Target, a phage tail assembly chaperone from Hyphomicrobiales: MSNKFGSLVADVAKPFRVELIDPTTEDVIRDKAGRAAYIDVWAADSDQARQYGKQKRKELNLRIKQSRNGKVEPDDAFEANIAMCAVITADWYLVDRLSREPIDVPCTPENAADLYSPSGMSWIFVQVWSEANNAANFLQKPPTTSPATPKLSSDLLPK

Starting binder, a nanobody: EVQLVESGGGLVQAGGFLRLSCELRGSKYKYPAIAWFRQAPGKEREFVAGMLLYTEYGEFVKGRFTISRDNAKSTVYLQMSSLKPEDTAIYFCARNPESYYLRDPGDYDYWGRGTQVTVSS

Structure prediction before any mutation:
Amino acid sequence: MSNKFGSLVADVAKPFRVELIDPTTEDVIRDKAGRAAYIDVWAADSDQARQYGKQKRKELNLRIKQSRNGKVEPDDAFEANIAMCAVITADWYLVDRLSREPIDVPCTPENAADLYSPSGMSWIFVQVWSEANNAANFLQKPPTTSPATPKLSSDLLPK
Amino acid sequence: EVQLVESGGGLVQAGGFLRLSCELRGSKYKYPAIAWFRQAPGKEREFVAGMLLYTEYGEFVKGRFTISRDNAKSTVYLQMSSLKPEDTAIYFCARNPESYYLRDPGDYDYWGRGTQVTVSS
């Protein structure tokens, strides 16, 4: 699919895979077979995030229209970010840090919000939200420099 | 082993400037909250500034202190300006890998030894 701005445009339709890091060991959390635990997340400025943001603005405007004096309490910023992060969570493979057994909880917005709640689980939210807000994760990377540029034939001297 | 090494403290006149440094050693973890706290004699530790996904400041230092990070050096800085005698304290940096709440010293698992800042009148 071509676009007129080329590589300046992020591919926000594809989620980025966040491999979950155990903060106590600083290593990726793995099951007994060595498979990494991960959460797949769309960019914080993805279409999924923008649709959710539009819906929340609609809801706030309706609450204002329905209030008797035009005043409503805004959502707590952390709560709003957790809710957004849950909406942009596409899939996961969770692993218990200690037993190394898979955690078979379906990836739904409700379960993701529970996982990201600040009551002792916020370290997962920090990892996922940090990567969702990192635009570099959603841009096409430049080609890696290949092994040293092949030398031109250097024998320009006839025998 | 994780270590936090503060430097840059000292004696300075009121209205002066200092820059504190906190180097994080022995850790490859890339998501820790890093904060500065201070403790004056006979007082509890007080939150000064912290950073994780965003920056927060304690009310008594707002507008005078700036926290920043140099990821290439694994170092967090506290730039202090318009120093007052009330800023005299031992300044500690601390690390929290598990929470995005910055202000509570009980949430931090690694602490530096502290660096003394003394502001004379």

The site combined a target loop, running from Ile21 to the acidic Glu26 and Asp27, with a largely hydrophobic helical surface around Phe78 and Phe125 to Glu131. The nanobody's CDR1 bridged loop and helix, CDR2 lay against the helical surface, and CDR3 reached from Pro23 across to Phe78. Numbering is sequential along each chain, with no antibody scheme applied.

Every structure and binding outcome here is a prediction, with no experimental measurement behind it. Each mutant was compared with the best design up to that point, called the reference.

## Position 53

Leu53→Tyr: a better binder, as predicted by the model. This CDR2 leucine had rested on the target's Trp129 and Ser130, whereas tyrosine lay against Phe125 and Trp129. An aromatic ring probably suited that aromatic patch better. The mutant became the reference.

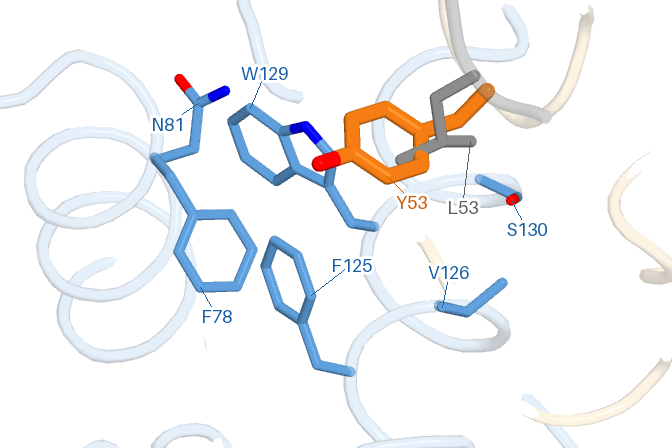
Leu53→Tyr near Phe125, Trp129 and Ser130, with the old side chain gray, the new one orange and target residues blue. Each close-up shows one of several predicted models, with close polar atoms joined by dashes; the text counts only contacts that most of the models share.

## Position 29

One would expect Tyr29→Gly to bind far more weakly than the reference. In CDR1, Tyr29 had nestled against the target's Ile21, Pro23 and Glu26, hydrogen bonding to Gln127 and, through its backbone, to Glu26. With glycine, the complex could not be modelled reliably, suggesting that the side chain anchored the loop. Tyr29 stayed.

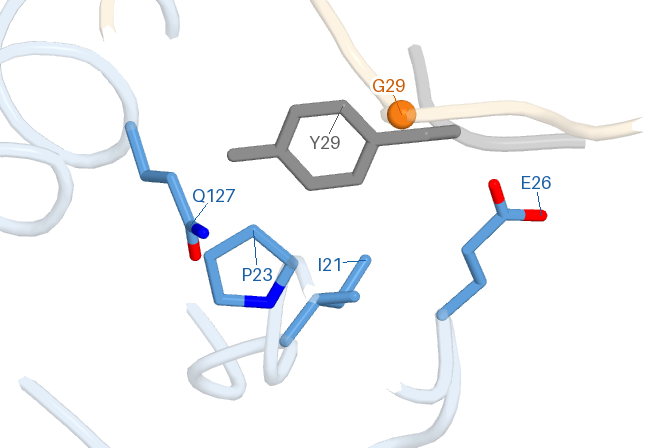
Tyr29→Gly, laid onto the reference pose, near target residues Ile21, Pro23, Glu26 and Gln127.

## Positions 31 and 52

For Tyr31→Asn/Leu52→Gln, the computed verdict was strongly detrimental. CDR1's Tyr31 had covered the target's Gln127, Ser130 and Glu131, hydrogen bonding to the last, while CDR2's Leu52 met Val126. No dependable binding mode emerged. Both mutations traded nonpolar surface for an amide, so either could have been responsible, and neither was kept.

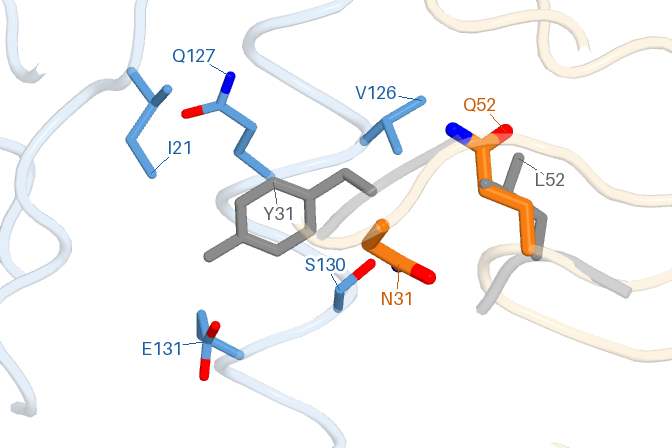
Tyr31→Asn/Leu52→Gln, laid onto the reference pose, near target residues Val126, Gln127, Ser130 and Glu131.

## Positions 31 and 98

By the model's reckoning, Tyr31→Glu/Glu98→Asp was a much weaker binder than the reference, and its placement was uncertain. CDR3's Glu98 had only grazed the target's Thr24, so suspicion fell on losing the Tyr31 ring and putting an acid beside the target's Glu131. The pair could not be separated, and both were dropped.

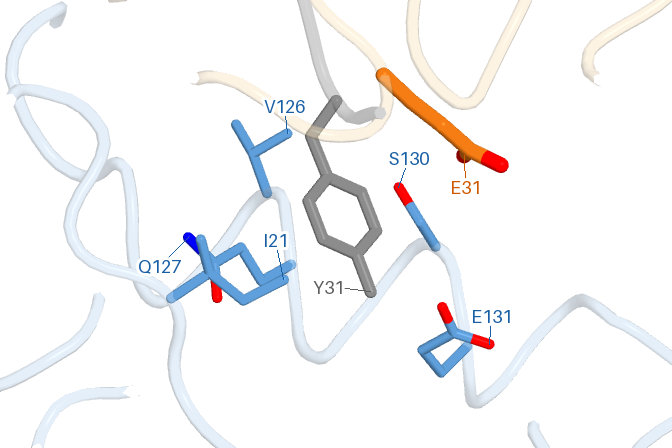
Tyr31→Glu, laid onto the reference pose, near target residues Gln127, Ser130 and Glu131.

## Position 53 again

Tyr53→Gly: a worse predicted binder. Glycine left no side chain to cover the target's Phe125 and Trp129, and the model no longer placed the nanobody with confidence. That patch seemed to need hydrophobic bulk, and Tyr53 remained.

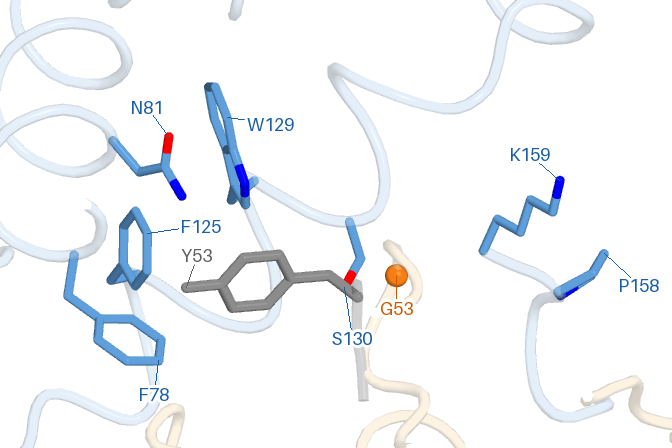
Tyr53→Gly near target residues Phe125, Trp129 and Ser130.

## Positions 98 and 99

Glu98→Phe/Ser99→Ala would be expected to bind more tightly than the reference. Where glutamate had skimmed the target's Thr24, phenylalanine settled against Pro23, Thr24 and Trp123, with a backbone hydrogen bond to Ser122. Ser99 had lacked a lasting contact, and alanine just brushed the target's Ser122 and Val126. The ring's nonpolar contacts offered the likelier explanation, though neither CDR3 mutation was tested alone. Both were carried forward.

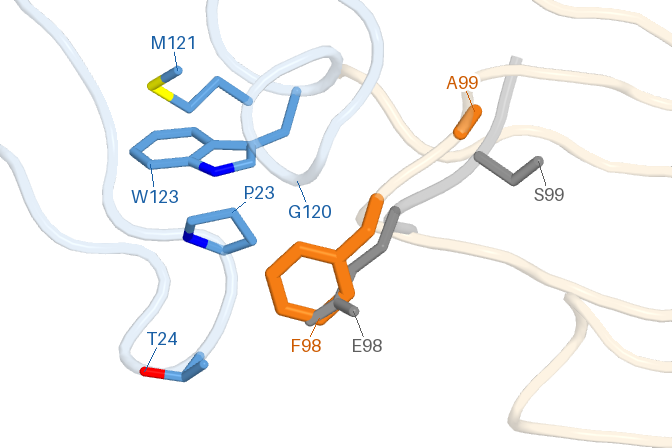
Glu98→Phe/Ser99→Ala near target residues Pro23, Thr24, Met121 and Trp123.

## Back to position 53

Tyr53→Arg was predicted to be highly detrimental. Tyrosine had been sitting against the target's Phe125, Val126 and Trp129, and arginine gave no trustworthy pose. Size alone was apparently not enough, perhaps because these greasy residues offered no partner for a charge. The reference stood.

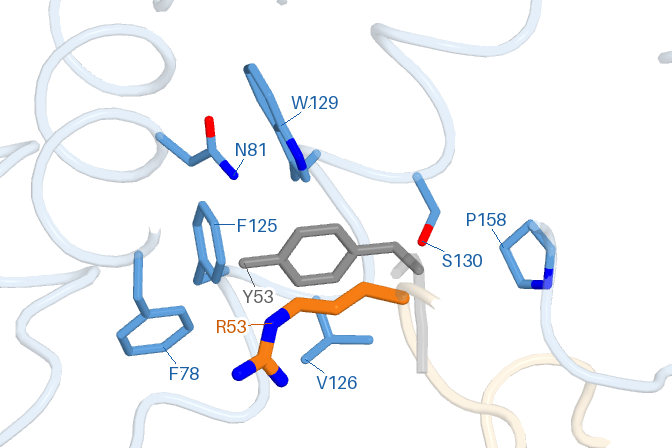
Tyr53→Arg near target residues Phe125, Val126 and Trp129.

## Positions 97 and 100

The model rated Pro97→Val/Tyr100→Leu a stronger binder than the reference. In CDR3, proline had made only glancing contact with the target's Pro23 and Trp123, while valine pressed against Pro23. Tyr100 had spanned the target's Phe78, Ile82, Pro118 and Ser122, and leucine met Phe78, Ser122 and Phe125. Aliphatic side chains may have fitted these nonpolar surfaces more snugly, though credit belongs to the pair. This became the reference.

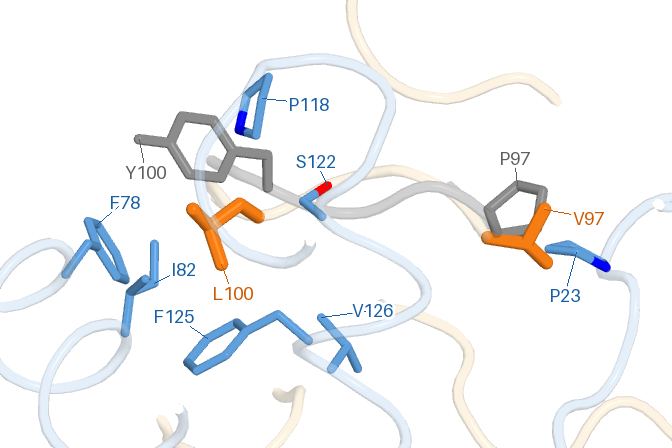
Pro97→Val/Tyr100→Leu near target residues Pro23, Phe78, Ser122 and Phe125.

## Positions 28 and 54

Lys28→Arg/Tyr54→Trp: a worse binder in the prediction. In CDR1, arginine preserved lysine's contacts with the target's Glu26 and its salt bridge to Asp27, adding a hydrogen bond to the Glu26 backbone. In CDR2, tryptophan lost tyrosine's hold on the target's Phe78. The larger ring was the likelier culprit, but both mutations were discarded.

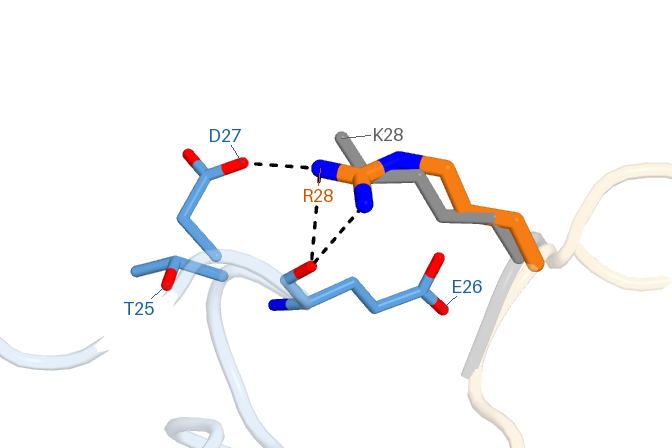
Lys28→Arg near target residues Thr25, Glu26 and Asp27.

## Position 52

One would expect much weaker binding from Leu52→Glu than from the reference. Leucine had leaned on the target's Val126, and with glutamate the pose became unreliable. Burying a carboxylate against valine is probably costly, which also fitted the earlier result involving glutamine here. Leu52 was retained.

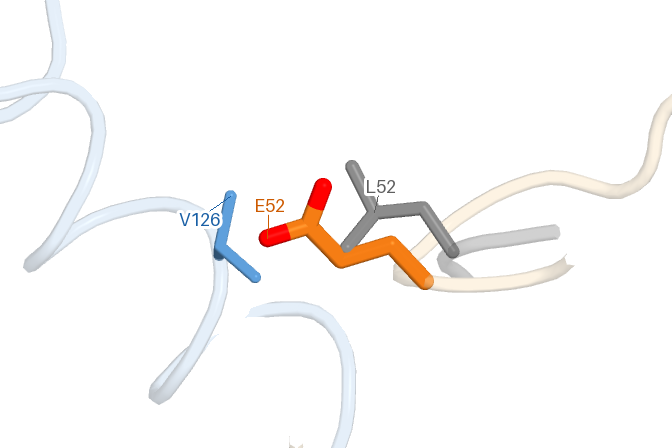
Leu52→Glu beside the target's Val126.

## Position 99

For Ala99→Tyr, the computed verdict was beneficial. Alanine had scarcely reached the target's Val126, whereas tyrosine lay against Met121, whose sulfur-containing side chain is a good partner for a ring. Nearby, the binder's Arg95 gained a salt bridge to the target's Glu26, while Phe98 gained contact with Thr24 but lost Trp123 and a backbone hydrogen bond to Ser122. The benefit may therefore have involved CDR3 resettling. Tyr99 joined the reference.

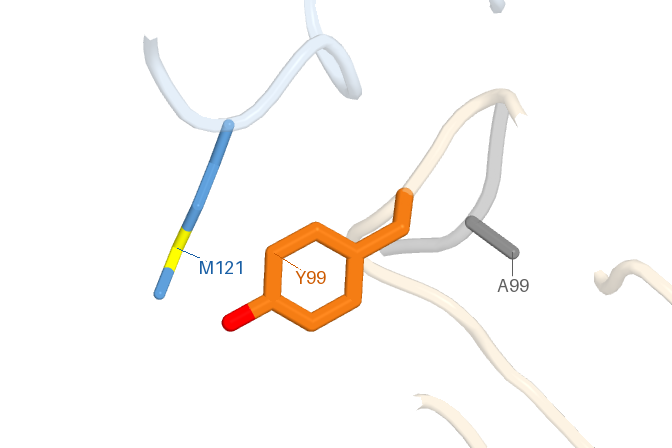
Ala99→Tyr beside the target's Met121.

## Positions 53 and 99

By the model's reckoning, Tyr53→Leu/Tyr99→Arg bound more weakly than the reference. Leucine still reached the target's Phe125 and Trp129, plus Ser130, but arginine gave up Met121 and merely skimmed Gly120. Tyrosine had earlier improved the prediction at each position, so both losses plausibly mattered. Both tyrosines stayed.

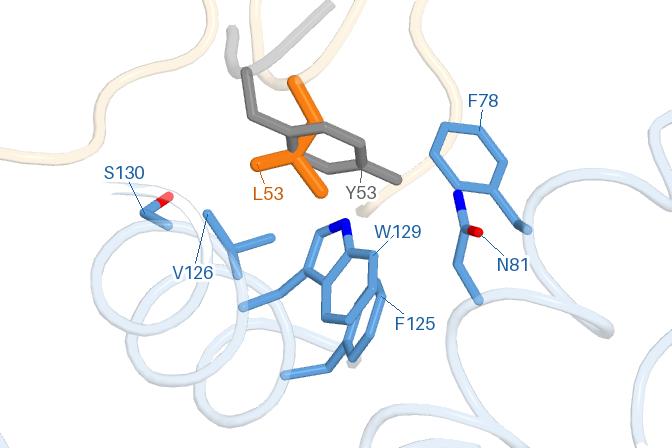
Tyr53→Leu near target residues Phe125, Trp129 and Ser130.

## Positions 29 and 101

Tyr29→Phe/Tyr101→Phe: a far worse predicted binder. Each mutation removed only a hydroxyl. Phe29 kept its place against the target's Ile21, Pro23 and Glu26, but the hydrogen bonds to Gln127 and Glu26 vanished. In CDR3, Phe101 met the target's Phe78 just as tyrosine had. This pointed to the Tyr29 hydroxyl without isolating it, and neither mutation was adopted.

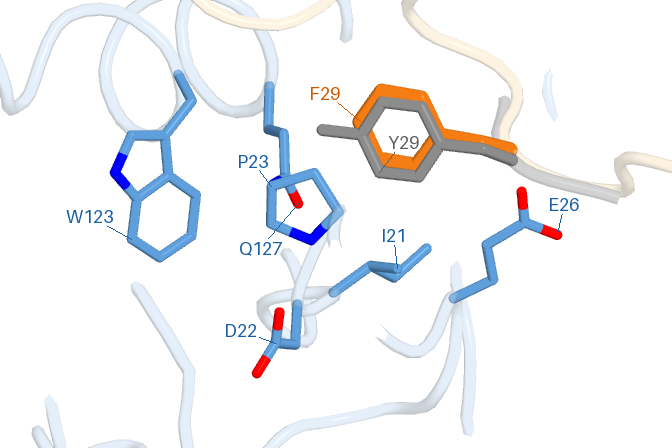
Tyr29→Phe near target residues Ile21, Pro23, Glu26 and Gln127.

## Positions 31 and 100

Tyr31→Arg/Leu100→Arg would be expected to bind far more weakly than the reference, and no convincing complex was found. Although arginine might have paired with the target's Glu131, it displaced the ring lying along Gln127, Ser130 and Glu131. The other arginine put a charge where leucine had met the target's Phe78 and Phe125. Either could have hurt, and the reference was unchanged.

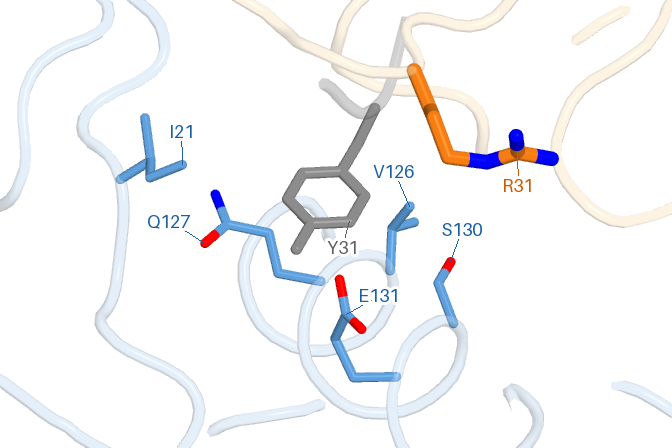
Tyr31→Arg, laid onto the reference pose, near target residues Gln127, Ser130 and Glu131.

## Positions 98 and 100

The prediction for Phe98→Arg/Leu100→Tyr was detrimental. Arginine made backbone hydrogen bonds with the target's Ser122 and Trp123 but lost phenylalanine's contacts with Pro23, Thr24 and Met121. Tyrosine kept leucine's partners, Phe78 and Phe125, and added Ile82, Pro118, Ser122 and Val126, while the binder's Lys30 reached the target's Ile21. The wider footprint apparently did not compensate, though the blame could not be assigned. Both mutations were dropped.

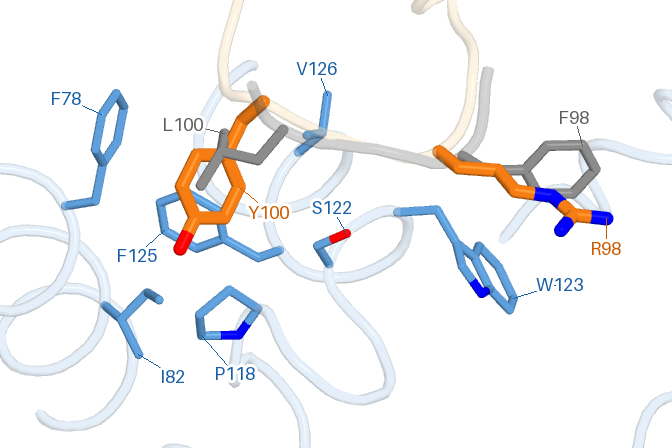
Phe98→Arg/Leu100→Tyr near target residues Phe78, Ser122, Trp123 and Phe125.

## What the target wants

The best design carried Leu53→Tyr/Pro97→Val/Glu98→Phe/Ser99→Tyr/Tyr100→Leu. It was predicted to bind far better than the starting nanobody, with a confidently modelled interface.

Final sequence: EVQLVESGGGLVQAGGFLRLSCELRGSKYKYPAIAWFRQAPGKEREFVAGMLYYTEYGEFVKGRFTISRDNAKSTVYLQMSSLKPEDTAIYFCARNVFYLYLRDPGDYDYWGRGTQVTVSS

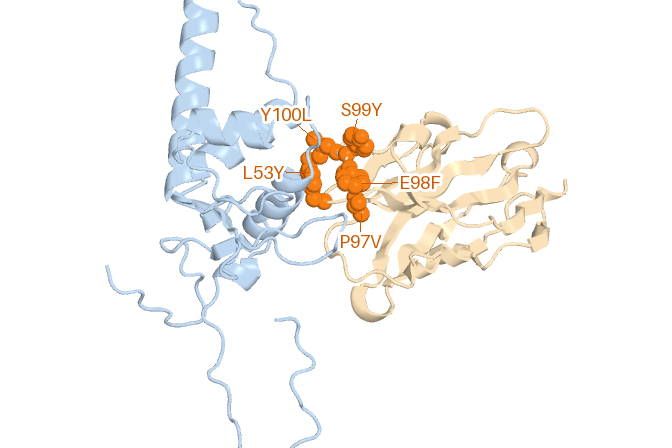
The final complex, with the target pale blue, the binder pale orange and side chains that differ from the start as orange spheres.

The predictions favored a polar grip beside a hydrophobic core. The binder's Ser27, Lys28 and Arg95 supplied hydrogen bonds and positive charge to the target's acidic Glu26 and Asp27. Tyrosines at binder positions 29 and 31 combined ring contacts with hydrogen bonds to the target's Gln127 and Glu131.

In the core, the model preferred Leu52 against the target's Val126, Tyr53 against Phe125 and Trp129, and Tyr99 against Met121. Val97 and Phe98 covered the target's Pro23, and Tyr54, Leu100 and Tyr101 gathered around its Phe78, though these positions were varied only in pairs.

The predictions argued against glycine at binder positions 29 and 53 and against charge at 52 and 53. Paired mutations also counseled caution about replacing Tyr31, removing the Tyr29 hydroxyl, enlarging Tyr54 or putting arginine at positions 98 to 100.